# Mutations in a minibinder against methionine--tRNA ligase

Target, methionine--tRNA ligase: MACGSLGYVTIGDFERLDIRVGRVVSVERVPRAKSLYRIKVDIGGGVIRQTIAGLVGHYAQEELQGKKVVFLANLKPKRFMGQVSEGMLLAAEAEGKVALLTIDRDVPEGSRVR

Starting minibinder, 81 residues: GPNAKYEVEEPFELNGKKMVLTLPAKSEKELDDKFYKVGDSLFLGYVIVDGIRYNLSDEEQDKMEKVLDRLEAKVEEAKNQ

Here is the predicted structure of the unmutated complex.
């Protein structure tokens, strides 16, 4: 018997996700795309990860620069047109708006989300 | 459609099926917007053809790079006519 549209996950399923607090260190428009930024995120320990995110029109580059974000670090990497996506920013979406998750109390880059 | 100033088309194959990306546009701005939206979708791992979304495997996405290159060249050529 199914419960909800996506079914249940276990705590073990959730624990396989490497979710960290990160800080945006670079934001650039993606050539040949309308709505995409290439975003580099410091995820702690000097590790920089890159992601491609549809945030143009939702956030200005200066709003993103230096922002603390919630980053899924073990998403399967993708490479297309010389661009690499090595994870994803977590966000909520409602009624055409996109809102990035952040941290309400300050913790270092690299802090694990559990 | 029949009232478009531009009608850029790029044929390609997906899973052995012949498809065509079609960008009808009434202005250079609309043509560019449509091209960049194809770019968005390919970067996100899908393509829309005739209103239908096709999710792309990693291999299919890689193959679409040349399709996007050819489409871009045709868009630029059309704007220079």
């Amino acid at each position: 018997m199914a419960c909800g549209s996506l079914g249940y996950v276990t705590i073990g399923d959730f624990e396989r996700l490497d979710i960290r607090v990160g800080r945006v260190v670079s934001v650039e428009r993606v050539p040949r795309a309308k709505s995409l930024y290439r975003i580099k995120v410091d995820i702690g320990g000097g590790v920089i990860r890159q992601t491609i995110a549809g945030l143009v029109g939702h956030y200005a580059q200066e709003e993103l620069q230096g922002k603390k974000v919630v980053f899924l670090a073990n998403l399967k990497p993708k490479r297309f047109m010389g661009q690499v996506s090595e994870g994803m920013l977590l966000a909520a979406e409602a009624e055409g708006k996109v809102a990035l998750l952040t941290i309400d109390r300050d913790v270092p880059e690299g802090s694990r989300v559990r | 459609g029949p009232n478009a100033k531009y009608e850029v088309e790029e044929p390609f194959e997906l899973n052995g099926k012949k498809m065509v990306l079609t960008l009808p546009a009434k202005s250079e701005k609309e043509l560019d917007d449509k091209f960049y939206k194809v770019g968005d979708s390919l970067f996100l791992g899908y393509v829309i053809v005739d209103g239908i979304r096709y999710n792309l495997s990693d291999e299919e996405q890689d193959k679409m790079e040349k399709v996007l290159d050819r489409l871009e060249a045709k868009v630029e050529e059309a704007k220079n006519q």

The target site comprised a loop from Val30 to Leu36, the strand residue Ile52, and a stretch from Lys76 to Gln83. It presented basic and hydrophobic side chains to two binder helices. All structures and changes in binding were computed, not measured.

Each round mutated the current lead, initially the starting design, and mutations were carried forward only if predicted binding improved.

## Round 1: Y36Q, D40Y and D69L

In binder helix 1, Tyr36 lay against target Arg32, Ala33 and Lys34, while Asp40 hydrogen-bonded to target Lys34 and Ser35. Asp69 in helix 2 formed a salt bridge with target Arg32. Prediction placed the triple mutant below the current lead.

The binder shifted, bringing its Gln36 to target Ser35 and Gly54, its Tyr40 to target Ala53, and its Leu69 to target Met81. Losing the aspartates' polar contacts may have let it slide, although no mutation was isolated.

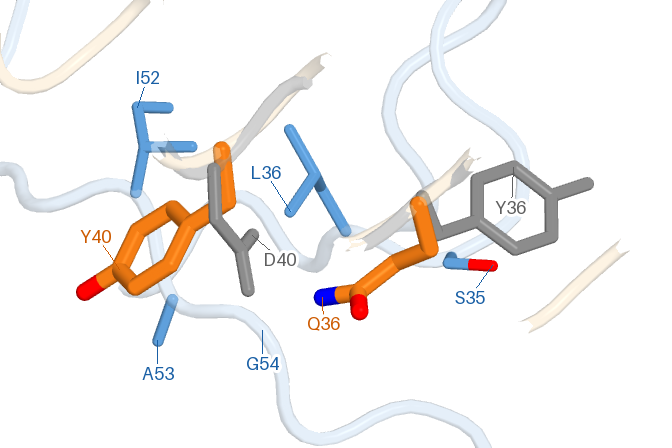
D40Y and Y36Q, with the old binder laid onto the new pose, old side chains gray, new ones orange, and target Ser35, Leu36, Ile52, Ala53 and Gly54 blue. Only one of the repeated predictions is pictured each time, with dashes for its possible hydrogen bonds; the description keeps to bonds found in a majority of the models.

## Round 2: E65Q

Glu65 in binder helix 2 rested against target Met81. For the E65Q variant, predicted affinity declined. Glutamine kept that contact, so packing did not explain the result; a negative charge may suit this basic site.

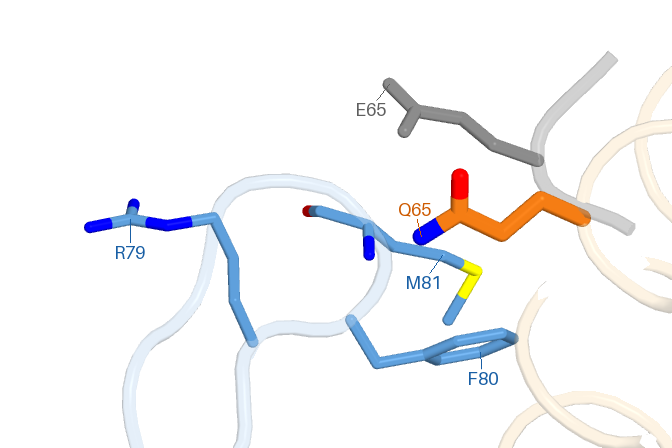
E65Q beside target Arg79, Phe80 and Met81.

## Round 3: D40E

Binder Asp40 hydrogen-bonded to the target backbone at Lys34 and Ser35, and to the serine's side chain. When modeled, D40E appeared to impair binding. Glutamate kept a bond to target Ser35 and reached target Leu36, but the backbone bonds disappeared and the pose shifted. The extra methylene probably misplaced the carboxylate.

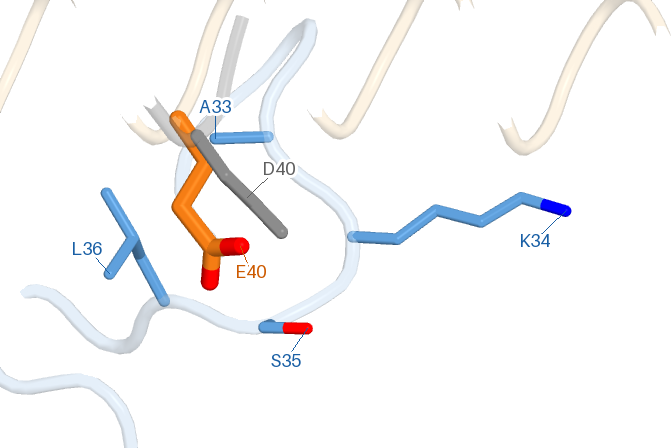
D40E beside target Ala33, Lys34, Ser35 and Leu36.

## Round 4: L42Q, L44M and E65D

Binder Leu42 touched target Phe80, binder Leu44 grazed target Leu36, and binder Glu65 met target Met81. The computed ranking put this combination far below the current lead. No reliable complex emerged. Placing a polar glutamine beside an aromatic ring was one possible cause.

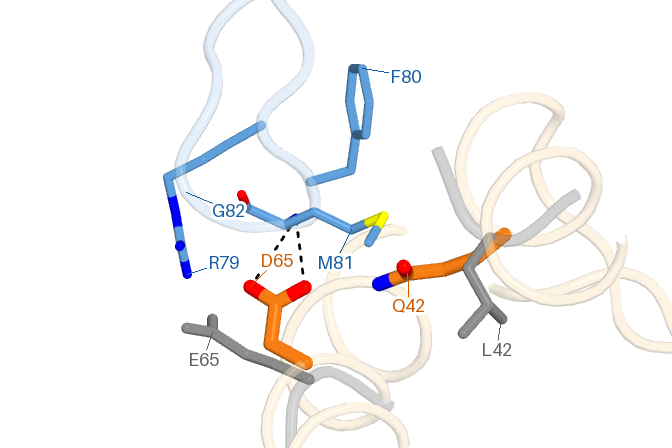
E65D and L42Q near target Arg79, Phe80, Met81 and Gly82.

## Round 5: D33L

Asp33 in binder helix 1 formed a salt bridge with target Lys34. For D33L, predicted affinity fell sharply. The binder could not be placed with confidence, suggesting that this charge pair, which leucine cannot form, helped anchor the helix.

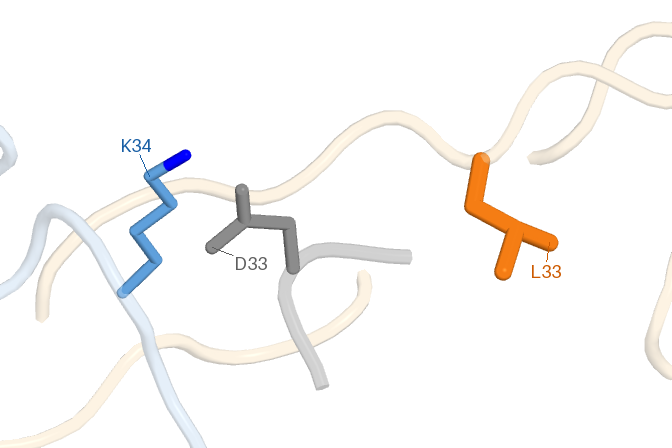
D33L laid onto the earlier design's pose, beside target Lys34.

## Round 6: F43L

Phe43 in binder helix 1 sat among target Val30, Ala33, Leu36, Phe80, Met81 and Gln83. In the model, F43L appeared to weaken binding. Leucine lost target Val30 and Ala33 but kept the rest. Its short, branched side chain may have fitted this largely hydrophobic patch less well.

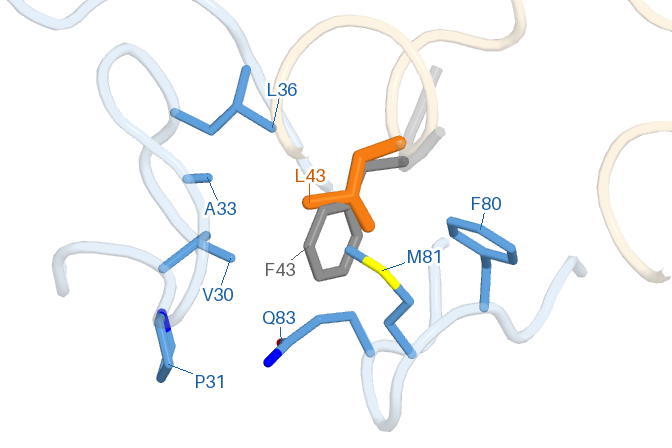
F43L among target Val30, Ala33, Leu36, Phe80, Met81 and Gln83.

## Round 7: L42W

Leu42 in binder helix 1 leaned on target Phe80. Prediction ranked L42W below the current lead. Tryptophan met target Met81 instead. Among other changes, binder Gln61 left target Phe80, and binder Leu68 lost its backbone hydrogen bond to target Arg32. The bulky indole probably disturbed the surrounding fit.

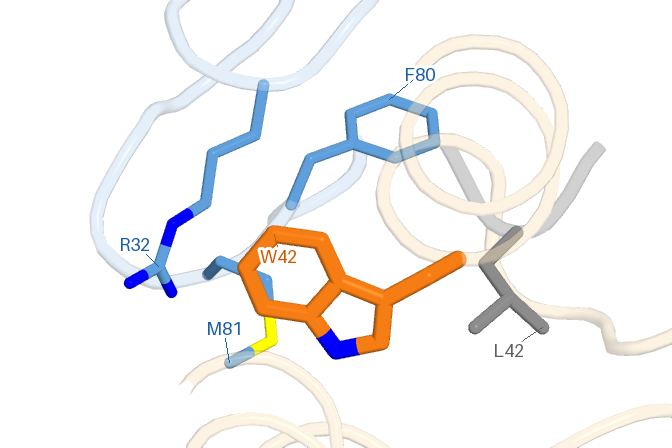
L42W with target Arg32, Phe80 and Met81.

## Round 8: L42W, F43V and E65W

Binder Leu42 and Glu65 contacted target Phe80 and Met81, respectively, and binder Phe43 touched both. For this variant, computed affinity dropped steeply. No dependable pose was found. Adding two large rings while shrinking a central side chain may have spoiled the match between the surfaces.

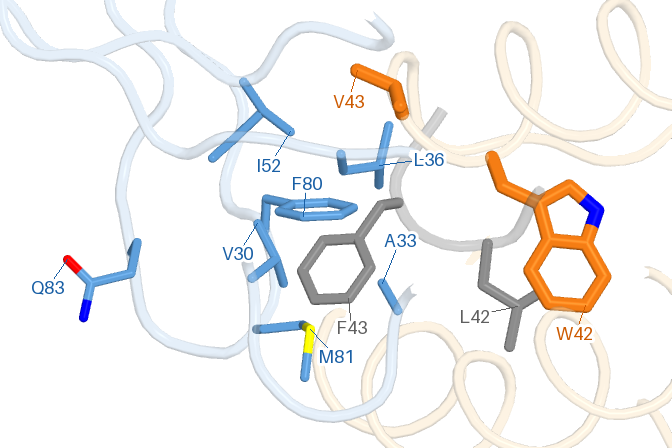
F43V and L42W near target Val30, Leu36, Phe80 and Met81.

## Round 9: F43V, L68D and E72Y

Binder Phe43 occupied the hydrophobic patch. In helix 2, Leu68 lay against target Arg32 and Met81, and Glu72 formed a salt bridge with that arginine. Modeled together, the mutations appeared to impair binding severely. The binder's position was uncertain, and the likely costs of lost packing and lost charge pairing could not be separated.

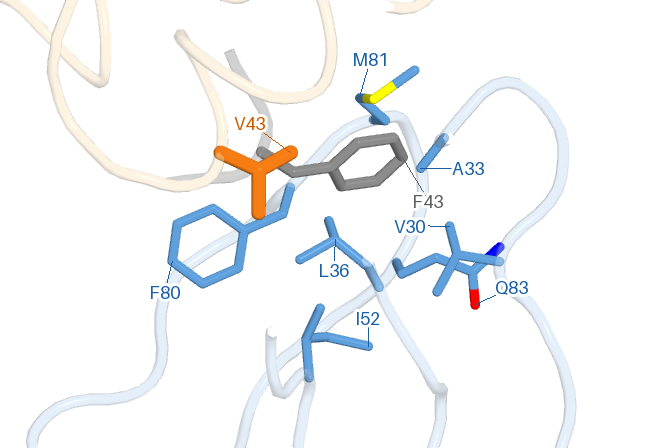
F43V among target Val30, Ala33, Leu36, Ile52, Phe80 and Met81.

## Round 10: M64N

Met64 in binder helix 2 only brushed target Phe80. Prediction placed M64N about level with the current lead, which was retained. Asparagine was equally peripheral, which probably explained the tolerance, although binder Leu68 lost its backbone hydrogen bond to target Arg32.

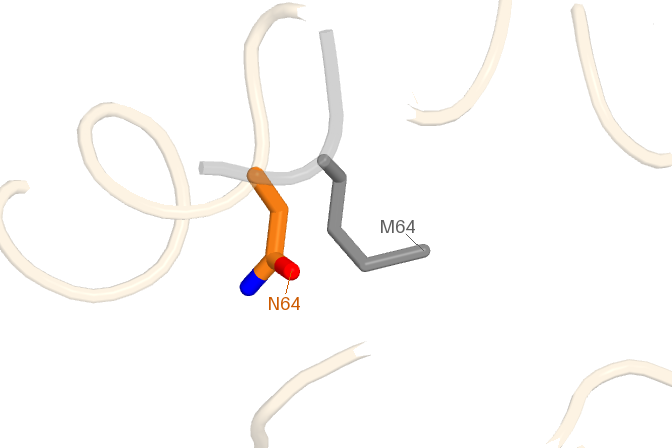
M64N, with no target residue close enough to be drawn.

## Round 11: E72S

Binder Glu72 paired with the positive charge of target Arg32. For E72S, expected affinity declined. Serine hydrogen-bonded to the arginine, while binder Leu68 stopped packing against it. A neutral hydroxyl was probably a poor substitute for the carboxylate, even though binder Glu65 gained a hydrogen bond to the backbone of target Met81.

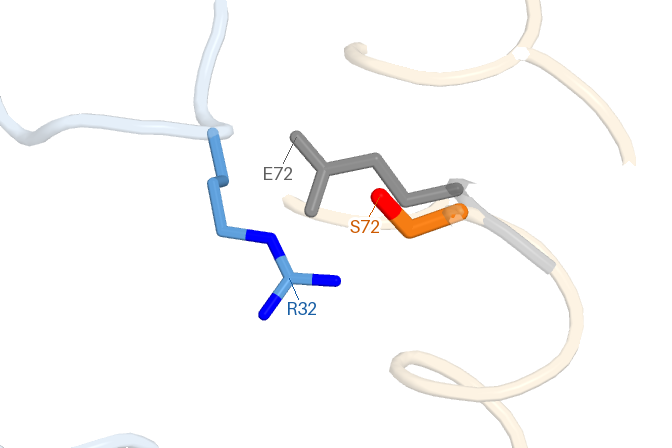
E72S beside target Arg32.

## Round 12: E72K

Binder Glu72, the partner of target Arg32, was next changed to lysine. In the model, E72K appeared to weaken binding greatly. No trustworthy pose resulted. Reversing the charge likely turned attraction into repulsion, consistent with a larger penalty than serine incurred.

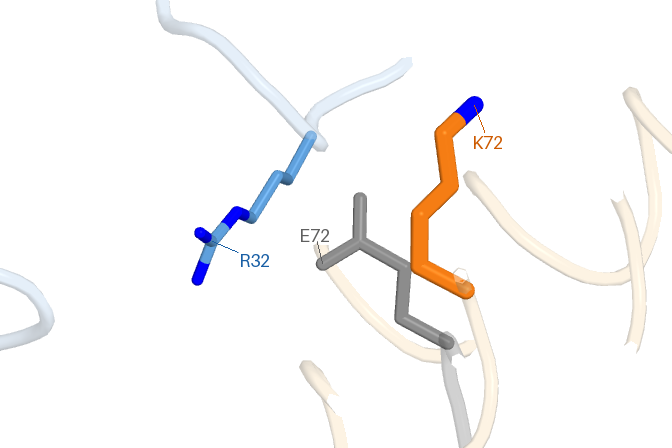
E72K beside target Arg32.

## Round 13: Q61K, E65R and E72R

Along binder helix 2, Gln61, Glu65 and Glu72 contacted target Phe80, Met81 and Arg32, respectively. The computed ranking put the triple mutant far below the current lead. Its placement was unresolved, but a newly positive helix face would plausibly be repelled by the basic site.

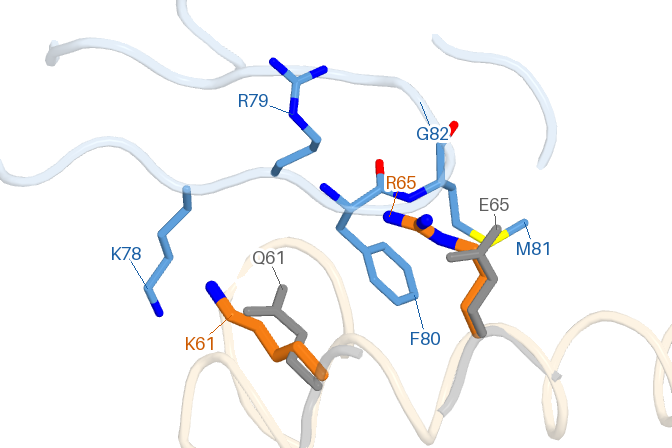
Q61K and E65R laid onto the earlier design's pose, near target Lys78, Arg79, Phe80 and Met81.

## Round 14: Y36L

Binder Tyr36 lay along target Arg32, Ala33 and Lys34. For Y36L, predicted affinity improved, and the variant became the current lead.

Leucine kept those contacts and added a hydrogen bond between its backbone and that of target Lys34, while binder Leu68 lost its backbone bond to target Arg32. The smaller, still hydrophobic side chain may have let helix 1 settle closer to the loop.

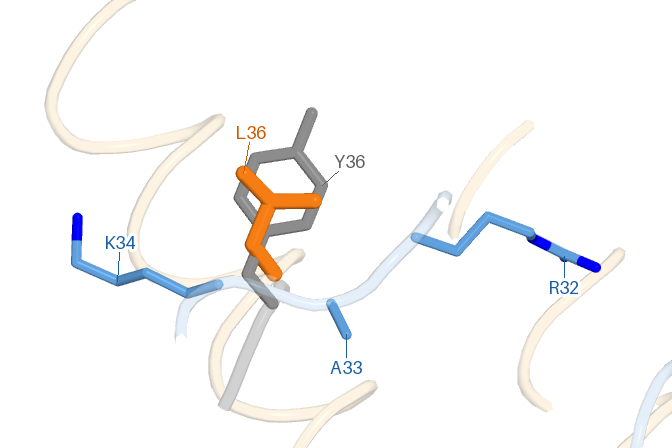
Y36L beside target Arg32, Ala33 and Lys34.

## Round 15: K37R, F43M and L68F

Binder Lys37 touched target Lys34, binder Phe43 filled the hydrophobic patch, and binder Leu68 met target Arg32 and Met81. Modeled together, the mutations appeared to enhance binding, and all three joined Y36L in the current lead.

Binder Arg37 and Phe68 kept their predecessors' partners. Binder Met43 touched target Leu36, Phe80, Met81 and Gln83, just as leucine had in round 6, so contacts alone did not explain the gain. Methionine's flexibility or the broader ring at position 68 may have helped, but neither was tested alone.

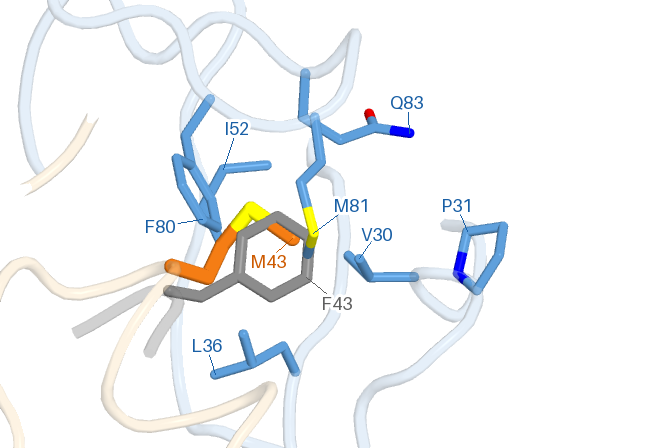
F43M among target Val30, Leu36, Ile52, Phe80, Met81 and Gln83.

## Round 16: Q61L

In the current lead, binder Gln61 hydrogen-bonded to target Lys78 and rested against both it and target Phe80. Prediction placed Q61L above the current lead, and it was carried forward.

Leucine contacted only target Phe80, which binder Phe68 now reached as well. Better hydrophobic cover of that ring apparently outweighed losing both the hydrogen bond and a salt bridge between binder Asp58 and target Lys78.

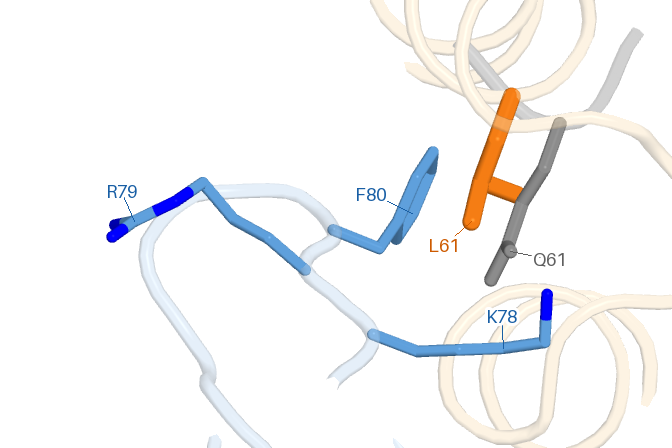
Q61L beside target Lys78, Arg79 and Phe80.

## Round 17: D40L, F68Q and E72K

Binder Asp40 hydrogen-bonded to target Lys34 and Ser35, binder Phe68 lay against target Arg32 and Phe80, and binder Glu72 paired with that arginine. For this variant, predicted affinity fell steeply. No credible pose was obtained. E72K had been very costly alone and might have sufficed here, although the other mutations probably removed useful contacts too.

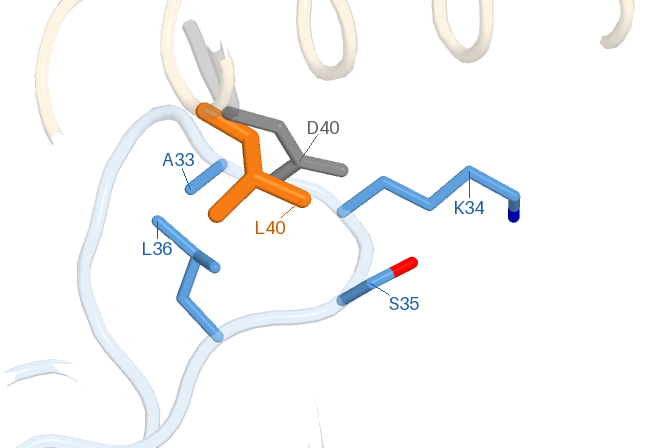
D40L laid onto the earlier design's pose, beside target Ala33, Lys34, Ser35 and Leu36.

## Round 18: L61Y

Binder Leu61 sat against target Phe80. When modeled, L61Y appeared to impair binding severely. Tyrosine kept that contact and also reached target Lys78, so the contacts did not account for the drop. Its larger, rigid ring may have fitted poorly.

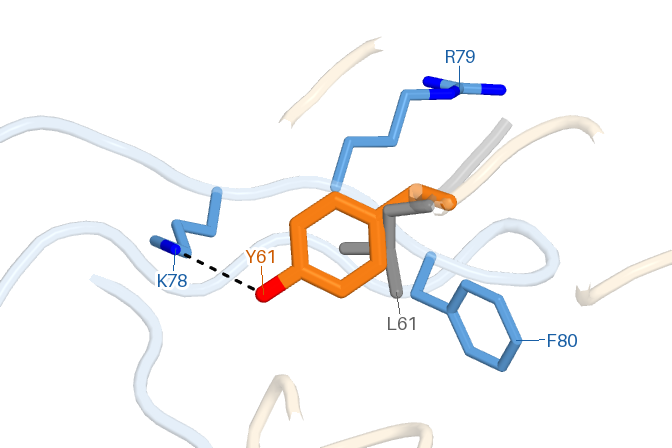
L61Y beside target Lys78, Arg79 and Phe80.

## Final design: Y36L, K37R, F43M, Q61L and L68F

The lead from round 16 was the best overall, with predicted binding far better than that of the starting design.

Final sequence: GPNAKYEVEEPFELNGKKMVLTLPAKSEKELDDKFLRVGDSLMLGYVIVDGIRYNLSDEELDKMEKVFDRLEAKVEEAKNQ

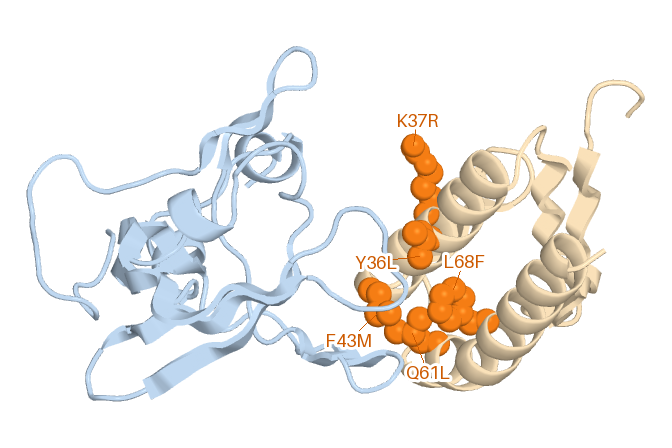
The whole final complex, with the target pale blue, the binder pale orange, and side chains that differ from the start as orange spheres.

## What the predictions favored at this site

The predictions favored hydrophobic packing around target Phe80, flanked by acidic binder residues. Binder Leu42, Met43, Leu61 and Phe68 all met that ring, with Met43 also reaching target Val30, Leu36 and Gln83. Leucine was preferred to tyrosine at binder position 36, and to both glutamine and tyrosine at 61. Binder Arg37, Met43 and Phe68 were supported only as a group.

Single mutations supported keeping binder Asp33 opposite target Lys34, binder Glu72 opposite target Arg32, and binder Glu65 beside target Met81. At binder position 40, the short aspartate best suited hydrogen bonding to the target loop. Binder Asp58 and Asp69 formed further salt bridges with target Lys76 and Arg32, respectively, but were not tested individually. Binder position 64 tolerated a polar replacement.

The predictions disfavored neutralizing the binder's acids at 33, 65 or 72, and especially placing a positive charge opposite target Arg32. They also argued against lengthening binder Asp40, putting leucine at 43, or introducing bulky aromatic rings at 42 or 61.